# Shaping a nanobody interface against TnpV

The target was the TnpV protein from Lactobacillales, or possibly one domain of it. Its binding site combined hydrophobic side chains on helices with charged and polar residues on those helices and nearby loops.

Target sequence: MNEITYKRNGDYLIPNIQLTEQKDKKKQIPLGKYGRMRKQYLQEHRKPLFHSLLLAEKLFLHLLEIDKTANRRMEQIMKDLKKAQTQTPPDKMKQQMEWVGYMNNLKAQAEEIILAELIYS

Starting nanobody sequence: QVQLVESGGGSVQAGGSLRLSCAASGRTFSIDRYAWFRQAPGKERENVAVILLEYDLTYYAESVKGRFTISRDNAKNTVYLQMNSLKPEDTAVYYCAADDEDYYRFSSPEVYDYWGQGTQVTVSS

The predicted pose of the binder on its target:
Amino acid sequence: MNEITYKRNGDYLIPNIQLTEQKDKKKQIPLGKYGRMRKQYLQEHRKPLFHSLLLAEKLFLHLLEIDKTANRRMEQIMKDLKKAQTQTPPDKMKQQMEWVGYMNNLKAQAEEIILAELIYS
Amino acid sequence: QVQLVESGGGSVQAGGSLRLSCAASGRTFSIDRYAWFRQAPGKERENVAVILLEYDLTYYAESVKGRFTISRDNAKNTVYLQMNSLKPEDTAVYYCAADDEDYYRFSSPEVYDYWGQGTQVTVSS
């Protein structure tokens, strides 16, 4: 990859990566973290399902959908966890170390939910 | 970094048999699957058989199921395609392919990084 171009999306610029232009190349839609975790779980704990998806050539589609769904759920769950907090969050600018710990804790909680809902089912 | 060399092609009468070999060399330890493809004149390259090494699974195109067998000899780093009950419709150039991932569609030629030069199989009536 020489250079990534960007396209406008409202007030933001996003990477201009077109899946159609990459469809003839291997790995044009790479698997993210949760898709890879789902693959490992199926291989280790759901072998008949894994083999069925693999031989029907539906494994990649399944893993990609899991990956996309998990990422969307992460955002929603993080929002819900922040709303449910009863204590005032640390000040991001004045309490940076406490802020990092606070956010990491919320993310760990959100990830535990995602793993139970989408990955380890 | 992986080289594939096919051999065993040739001419045979309908109903006969041939055994194709695909000798792999180089960094073969990273290979997760091997496949055979074939291409008849004027047609697109099509998958014939796949062997998925980690799972010890094989797949065959419907048109060859029961007649062709893919196998591997680990000691020789060689993949075979045993072709029995050959038909004129099996006439094609046969290619060996290899790939270092196992979750993309195995029937799609574009996912395979390594290819042999091809070997001609001709089945006469």
């Amino acid at each position: 990859m020489n250079e990534i171009t960007y396209k406008r999306n409202g007030d933001y610029l996003i990477p201009n990566i077109q899946l159609t232009e990459q469809k003839d190349k291997k790995k044009q839609i790479p698997l993210g973290k949760y898709g890879r975790m789902r693959k490992q779980y199926l291989q280790e704990h759901r072998k008949p399902l894994f083999h069925s998806l693999l031989l029907a050539e539906k494994l990649f589609l399944h893993l990609l959908e899991i990956d996309k769904t998990a990422n969307r759920r992460m955002e929603q769950i993080m929002k819900d966890l922040k709303k449910a907090q009863t204590q005032t969050p640390p000040d991001k600018m004045k309490q940076q170390m406490e802020w990092v710990g606070y956010m990491n804790n919320l993310k760990a909680q959100a990830e535990e939910i995602i793993l139970a809902e989408l990955i380890y089912s | 970094q992986v080289q594939l060399v096919e051999s065993g092609g040739g001419s045979v009468q309908a109903g006969g048999s041939l055994r194709l070999s695909c000798a792999a060399s180089g960094r073969t330890f990273s290979i997760d699957r091997y496949a055979w493809f074939r291409q008849a004149p004027g047609k697109e390259r099509e998958n014939v058989a796949v062997i998925l090494l980690e799972y010890d699974l094989t797949y065959y195109a419907e048109s060859v199921k029961g007649r062709f067998t893919i196998s591997r000899d680990n000691a020789k780093n060689t993949v075979y395609l045993q072709m029995n009950s050959l038909k004129p419709e099996d006439t094609a150039v046969y290619y060996c392919a290899a790939d270092d991932e196992d979750y993309y569609r195995f029937s799609s030629p574009e996912v395979y990084d390594y290819w042999g030069q091809g070997t001609q199989v001709t089945v006469s009536s």

Every structure here was computed, and every binding outcome was inferred from those predictions rather than measured. Residues are numbered sequentially along each chain, not by an antibody scheme.

The nanobody began by touching the target with its CDR2 and CDR3 loops. CDR2 lay against target F50, H51 and L54, while CDR3 reached target K39, E57, L59, F60 and a lysine-rich stretch around K26. Each trial mutated the best design so far, called the working design.

## CDR2 beside target H51

Trial 1 changed L to Y at position 57, and the variant was predicted to come out behind the working design. Binder L57 had rested against target H51. The tyrosine variant could not be placed reliably on the target, so no contacts explained the loss. Leucine stayed.

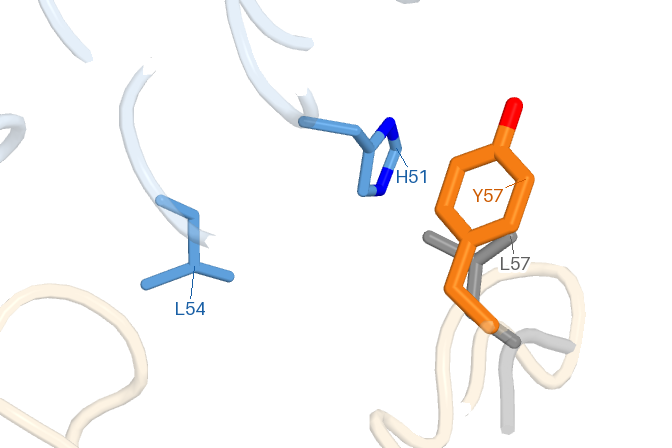
L to Y at position 57 near target H51 and L54, with the old side chain gray, the new one orange and target residues blue. In every panel, a dashed line is a polar contact in that particular model; a bond that most other predictions lack is treated as absent in the text.

## CDR3 around target K39 and F60

In trial 2, the variant with Y to S at position 103 probably bound more strongly, according to the prediction. Binder Y103 had packed against target L31, K39, L59 and F60, whereas serine only grazed Q28. However, the pose shifted, and binder Y104 gained packing against target K39 and L59 and a hydrogen bond to K39. Removing one ring seemingly let its neighbor settle into the site. Although binder Y55 lost its hydrogen bond to target Q43, and binder R105 its salt bridge to target E57, this became the working design.

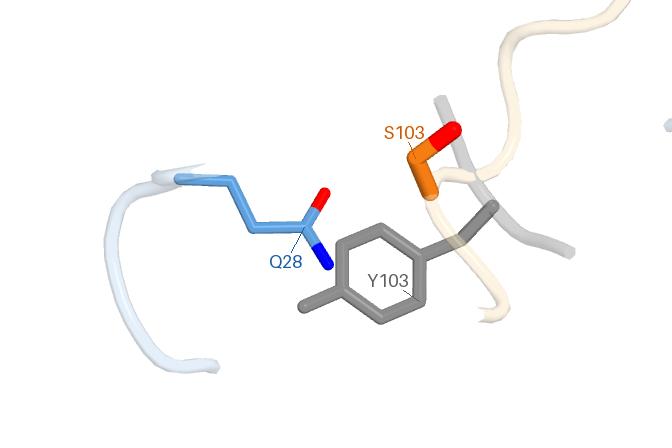
Y to S at position 103 near target Q28, with the old binder superimposed on the new pose.

Given R to F at position 105 and E to K at position 110 in trial 3, the model expected improved binding. Binder R105 had hydrogen-bonded to the backbone of target K25; phenylalanine instead nestled among target L19, Q22, K23, E57 and F60. Binder E110 had only brushed target K25, whereas lysine lay against D24 and formed a backbone-to-backbone hydrogen bond with K25. Burying the ring plausibly helped, though the trial did not separate the mutations. Both were carried forward.

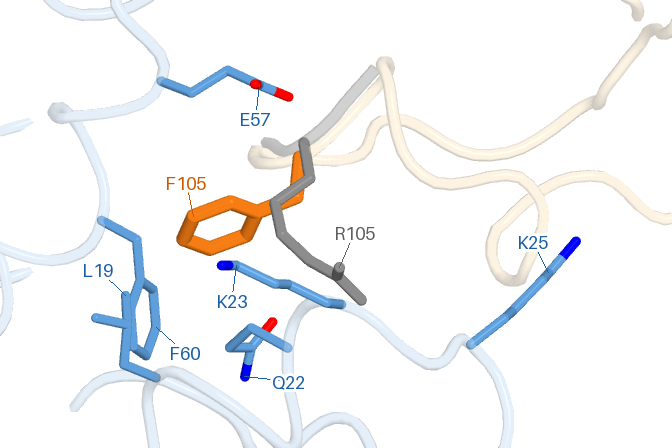
R to F at position 105 among target L19, Q22, K23, K25, E57 and F60.

## CDR2 over target L54 and L55

Trial 4 evaluated L to F at position 52, which neither helped nor hurt predicted binding appreciably. Leucine had contacted target L54, and the larger ring also reached target L55. Elsewhere, binder Y59 gained packing on target L55, but binder F106 lost contact with target L54 and binder K110 lost its backbone hydrogen bond. Gains and losses may have cancelled, and the working design was unchanged.

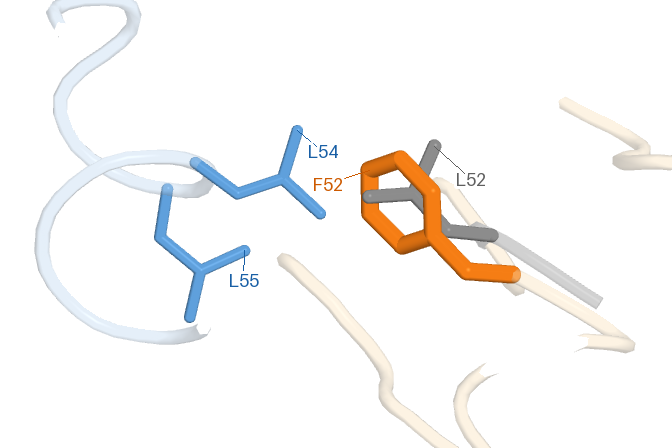
L to F at position 52 beside target L54 and L55.

## CDR3 beside target E57

In trial 5, F to H at position 105 made the modelled interaction weaker than the working design's. Phenylalanine's broad packing shrank to a glancing contact with target E57, and binder D100 and E101 lost salt bridges to target K25. The smaller, more polar ring probably filled this space less well, and F105 stayed.

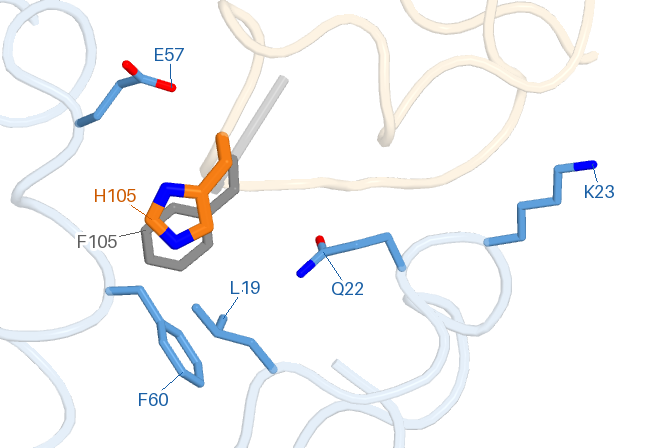
F to H at position 105 with target L19, Q22, K23, E57 and F60.

Trial 6 combined F to W at position 105 with F to D at position 106, and was predicted to finish far behind the working design. Binder F106 had packed against target L54, L55 and E57. The variant yielded no dependable pose, so its contacts were unknown. Aspartate would plausibly be unwelcome beside leucines and a glutamate, and tryptophan might have been too bulky. Neither was kept.

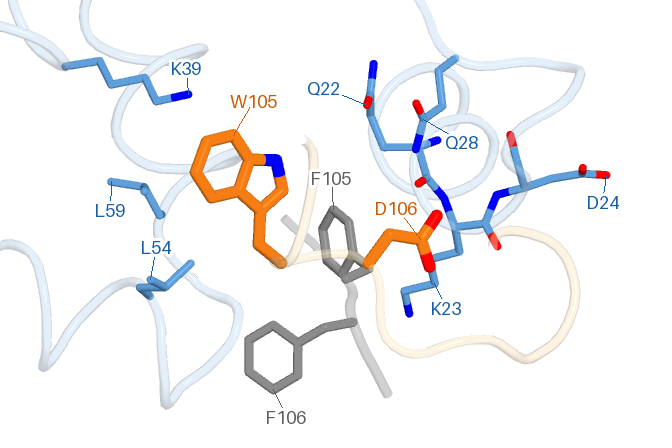
F to W at position 105 and F to D at position 106, overlaid on the earlier pose near target Q22, K23, K39, L54 and L59.

## Both loops across the helical face

The trial 7 variant carried L to F at position 52, Y to L at position 55, D to E at position 102 and V to Y at position 111, and the prediction was that it probably bound more strongly. Binder F52 again spanned target L54 and L55. Binder L55 kept the tyrosine's contact with target F50 but not with L54, and binder E102 preserved the salt bridge to target K39. Binder V111 had leaned on target K23 and K25, while tyrosine found no lasting partner, and salt bridges to K25 disappeared.

These contacts did not readily explain the gain, and F52 alone had made little difference earlier. All four mutations entered the working design.

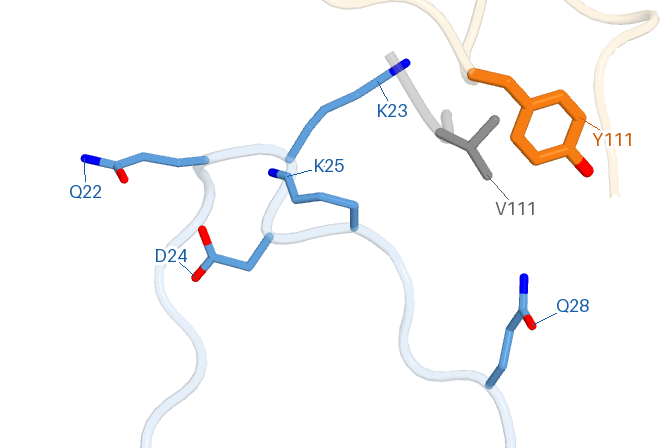
V to Y at position 111 near target Q22, K23, D24, K25 and Q28.

Trial 8 introduced F to W at position 52, L to G at position 55, Y to W at position 104 and F to W at position 106, for which the model expected greatly diminished binding. Glycine gave up the contact with target F50. Binder W104 reached target L31 but lost the hydrogen bond to K39. Binder W52 and W106 retained their predecessors' contacts, with W106 adding a hydrogen bond to the backbone of target L54. The larger rings apparently could not offset what was lost, and the set was dropped.

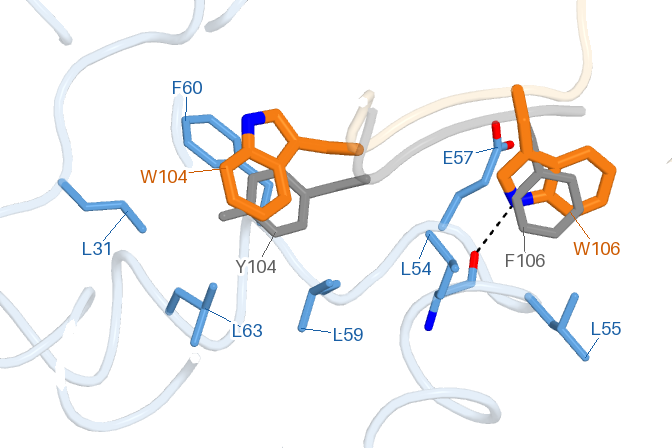
Y to W at position 104 and F to W at position 106 with target L31, L54, L55, E57, L59, F60 and L63.

Trial 9 evaluated F to Y at position 52, L to H at position 57, S to G at position 103 and Y to F at position 104, which together hurt predicted binding severely. Binder positions 52 and 57 both lost contact with target L55. Binder F104 preserved the ring's packing but lacked the hydroxyl to bond with target K39. Glycine, like serine, only skimmed target L54, though it may have loosened the loop. No single cause was isolated, and nothing was retained.

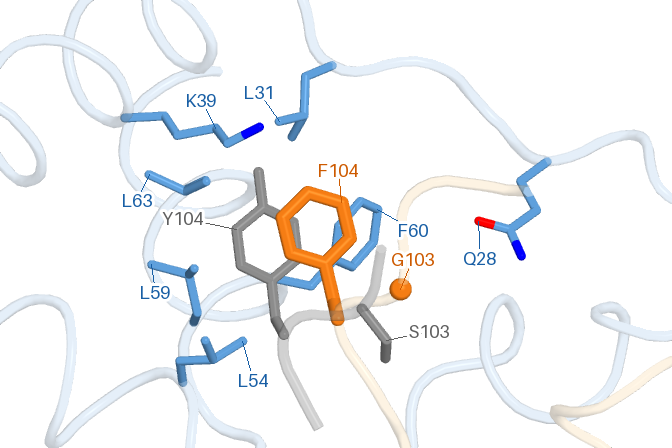
Y to F at position 104 and S to G at position 103 near target Q28, K39, L54, L59, F60 and L63.

In trial 10, Y to L at position 104 made the computed interaction weaker. Leucine still met target L59 and F60 and picked up I29, but it lost L63 and both the packing and the hydrogen bond with K39. This lone mutation suggested that hydrophobicity was not enough here: tyrosine's reach, flat ring or hydroxyl mattered too. Y104 stayed.

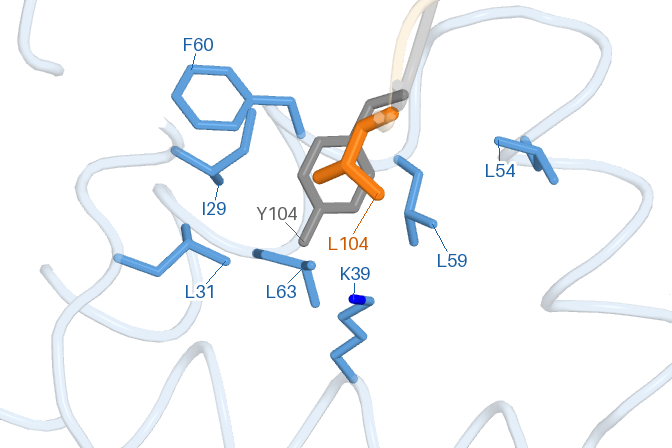
Y to L at position 104 among target I29, K39, L59, F60 and L63.

Trial 11 tested L to I at position 57, S to H at position 103, Y to H at position 104 and K to F at position 110, a combination expected to fall far behind the working design. Binder L57 had contacted target H51 and L55, and binder Y104 the patch around target K39, while the other two positions had contributed little contact. With no trustworthy placement of the variant, the cause remained open. The mutations were discarded.

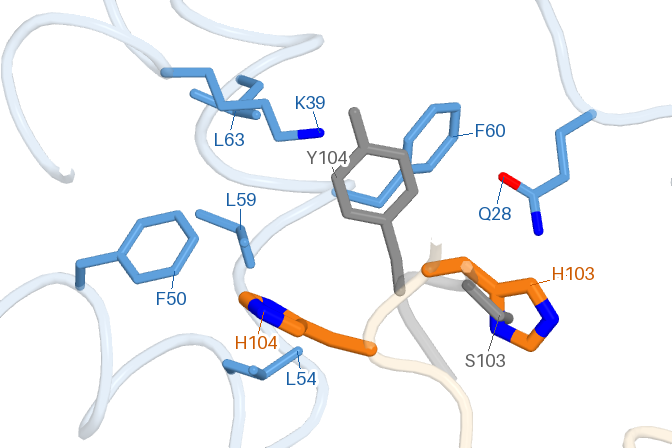
Y to H at position 104 and S to H at position 103, overlaid on the earlier pose near target Q28, K39, L54, L59 and F60.

The trial 12 variant, with L to E at position 57 and S to Q at position 103, probably bound less strongly, judging by the model. The binder's new glutamate hydrogen-bonded to target H51 and still packed against it, but lost target L55. Glutamine added a hydrogen bond to target Q28. Because polar groups give up water to make such bonds, these may not have repaid the lost hydrophobic contact. Neither mutation was adopted.

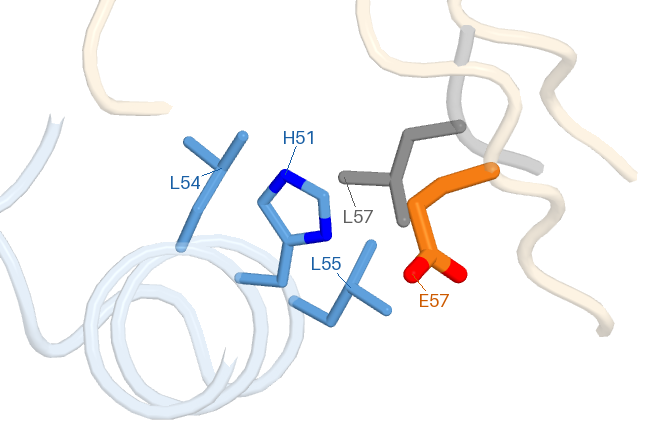
L to E at position 57 beside target H51, L54 and L55.

Given T to L at position 58, Y to L at position 59, Y to F at position 104 and F to L at position 106 in trial 13, the model expected much poorer binding. Binder Y59 and F106 had both pressed against target L55, which binder T58 only grazed. The variant's pose was too uncertain to interpret, although removing those rings and the Y104 hydroxyl could each have contributed. The working design stood.

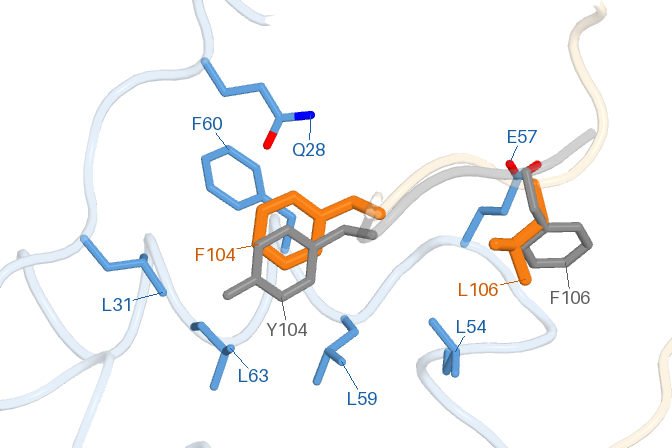
Y to F at position 104 and F to L at position 106, overlaid on the earlier pose near target L54, E57, L59, F60 and L63.

## Hydrogen bonds at target E57 and K39

Trial 14 evaluated S to T at position 107, which left predicted binding about the same. Threonine preserved serine's backbone and side-chain hydrogen bonding with target E57 and added packing against it, while binder F106 regained target L54. The shared hydroxyl probably made the swap tolerable, but the extra packing brought no clear benefit. Serine remained.

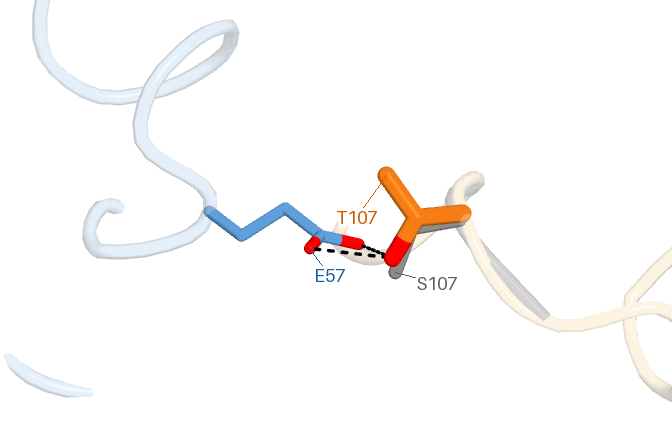
S to T at position 107 beside target E57, with the old binder superimposed on the new pose.

In trial 15, T to S at position 58 and Y to H at position 104 made the predicted interaction weaker than the working design's. Binder position 58 still only brushed target L55. Histidine kept a hydrogen bond to target K39 and contact with L59 and F60, but no longer packed against K39 or L63. This suggested that the hydrogen bond alone was insufficient, though an effect from position 58 could not be excluded. Neither mutation was kept.

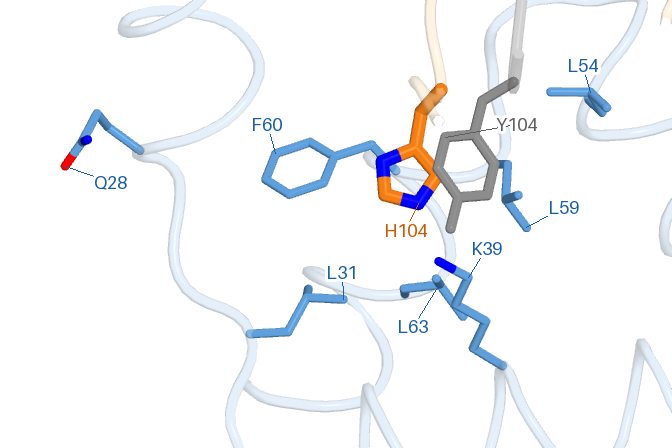
Y to H at position 104 among target Q28, L31, K39, L54, L59, F60 and L63.

## The whole interface

The best design overall came from trial 7. It was predicted to bind far better than the start, with moderate confidence in its interface, and its mutated residues were F52, L55, E102, S103, F105, K110 and Y111.

Final sequence: QVQLVESGGGSVQAGGSLRLSCAASGRTFSIDRYAWFRQAPGKERENVAVIFLELDLTYYAESVKGRFTISRDNAKNTVYLQMNSLKPEDTAVYYCAADDEESYFFSSPKYYDYWGQGTQVTVSS

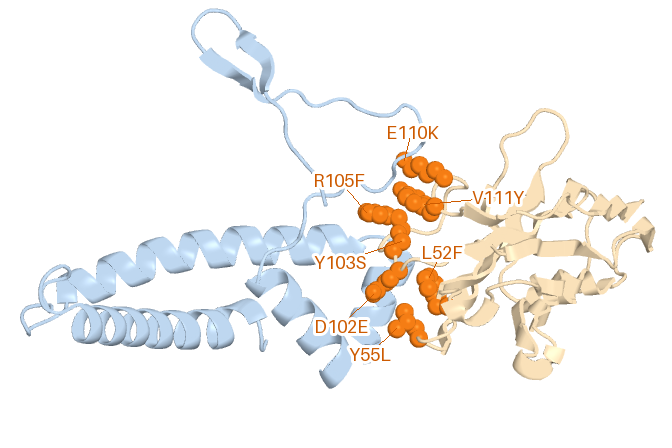
The final complex, with the target pale blue, the binder pale orange and side chains that differ from the start as orange spheres.

In CDR3, the predictions favored tyrosine at position 104, which both hydrogen-bonded to target K39 and packed against K39, L59, F60 and L63, with a small serine beside it at 103. They also favored phenylalanine at 105, which ended up against target Q28, E57 and F60. The best design paired an acidic residue at 102 with target K39, and held target E57 through phenylalanine at 106 and a small hydroxyl side chain at 107. In CDR2, it used hydrophobic or aromatic residues at 52, 55, 57 and 59 to cover target F50, H51, L54 and L55.

The predictions disfavored tyrosine at binder position 57, histidine at 105 and every variant that replaced Y104, though only leucine was tested alone there. Combined mutations argued more tentatively against polar residues at 57, aspartate at 106 and wholesale enlargement to tryptophan. Above all, they discouraged trading established hydrophobic packing for extra hydrogen bonds.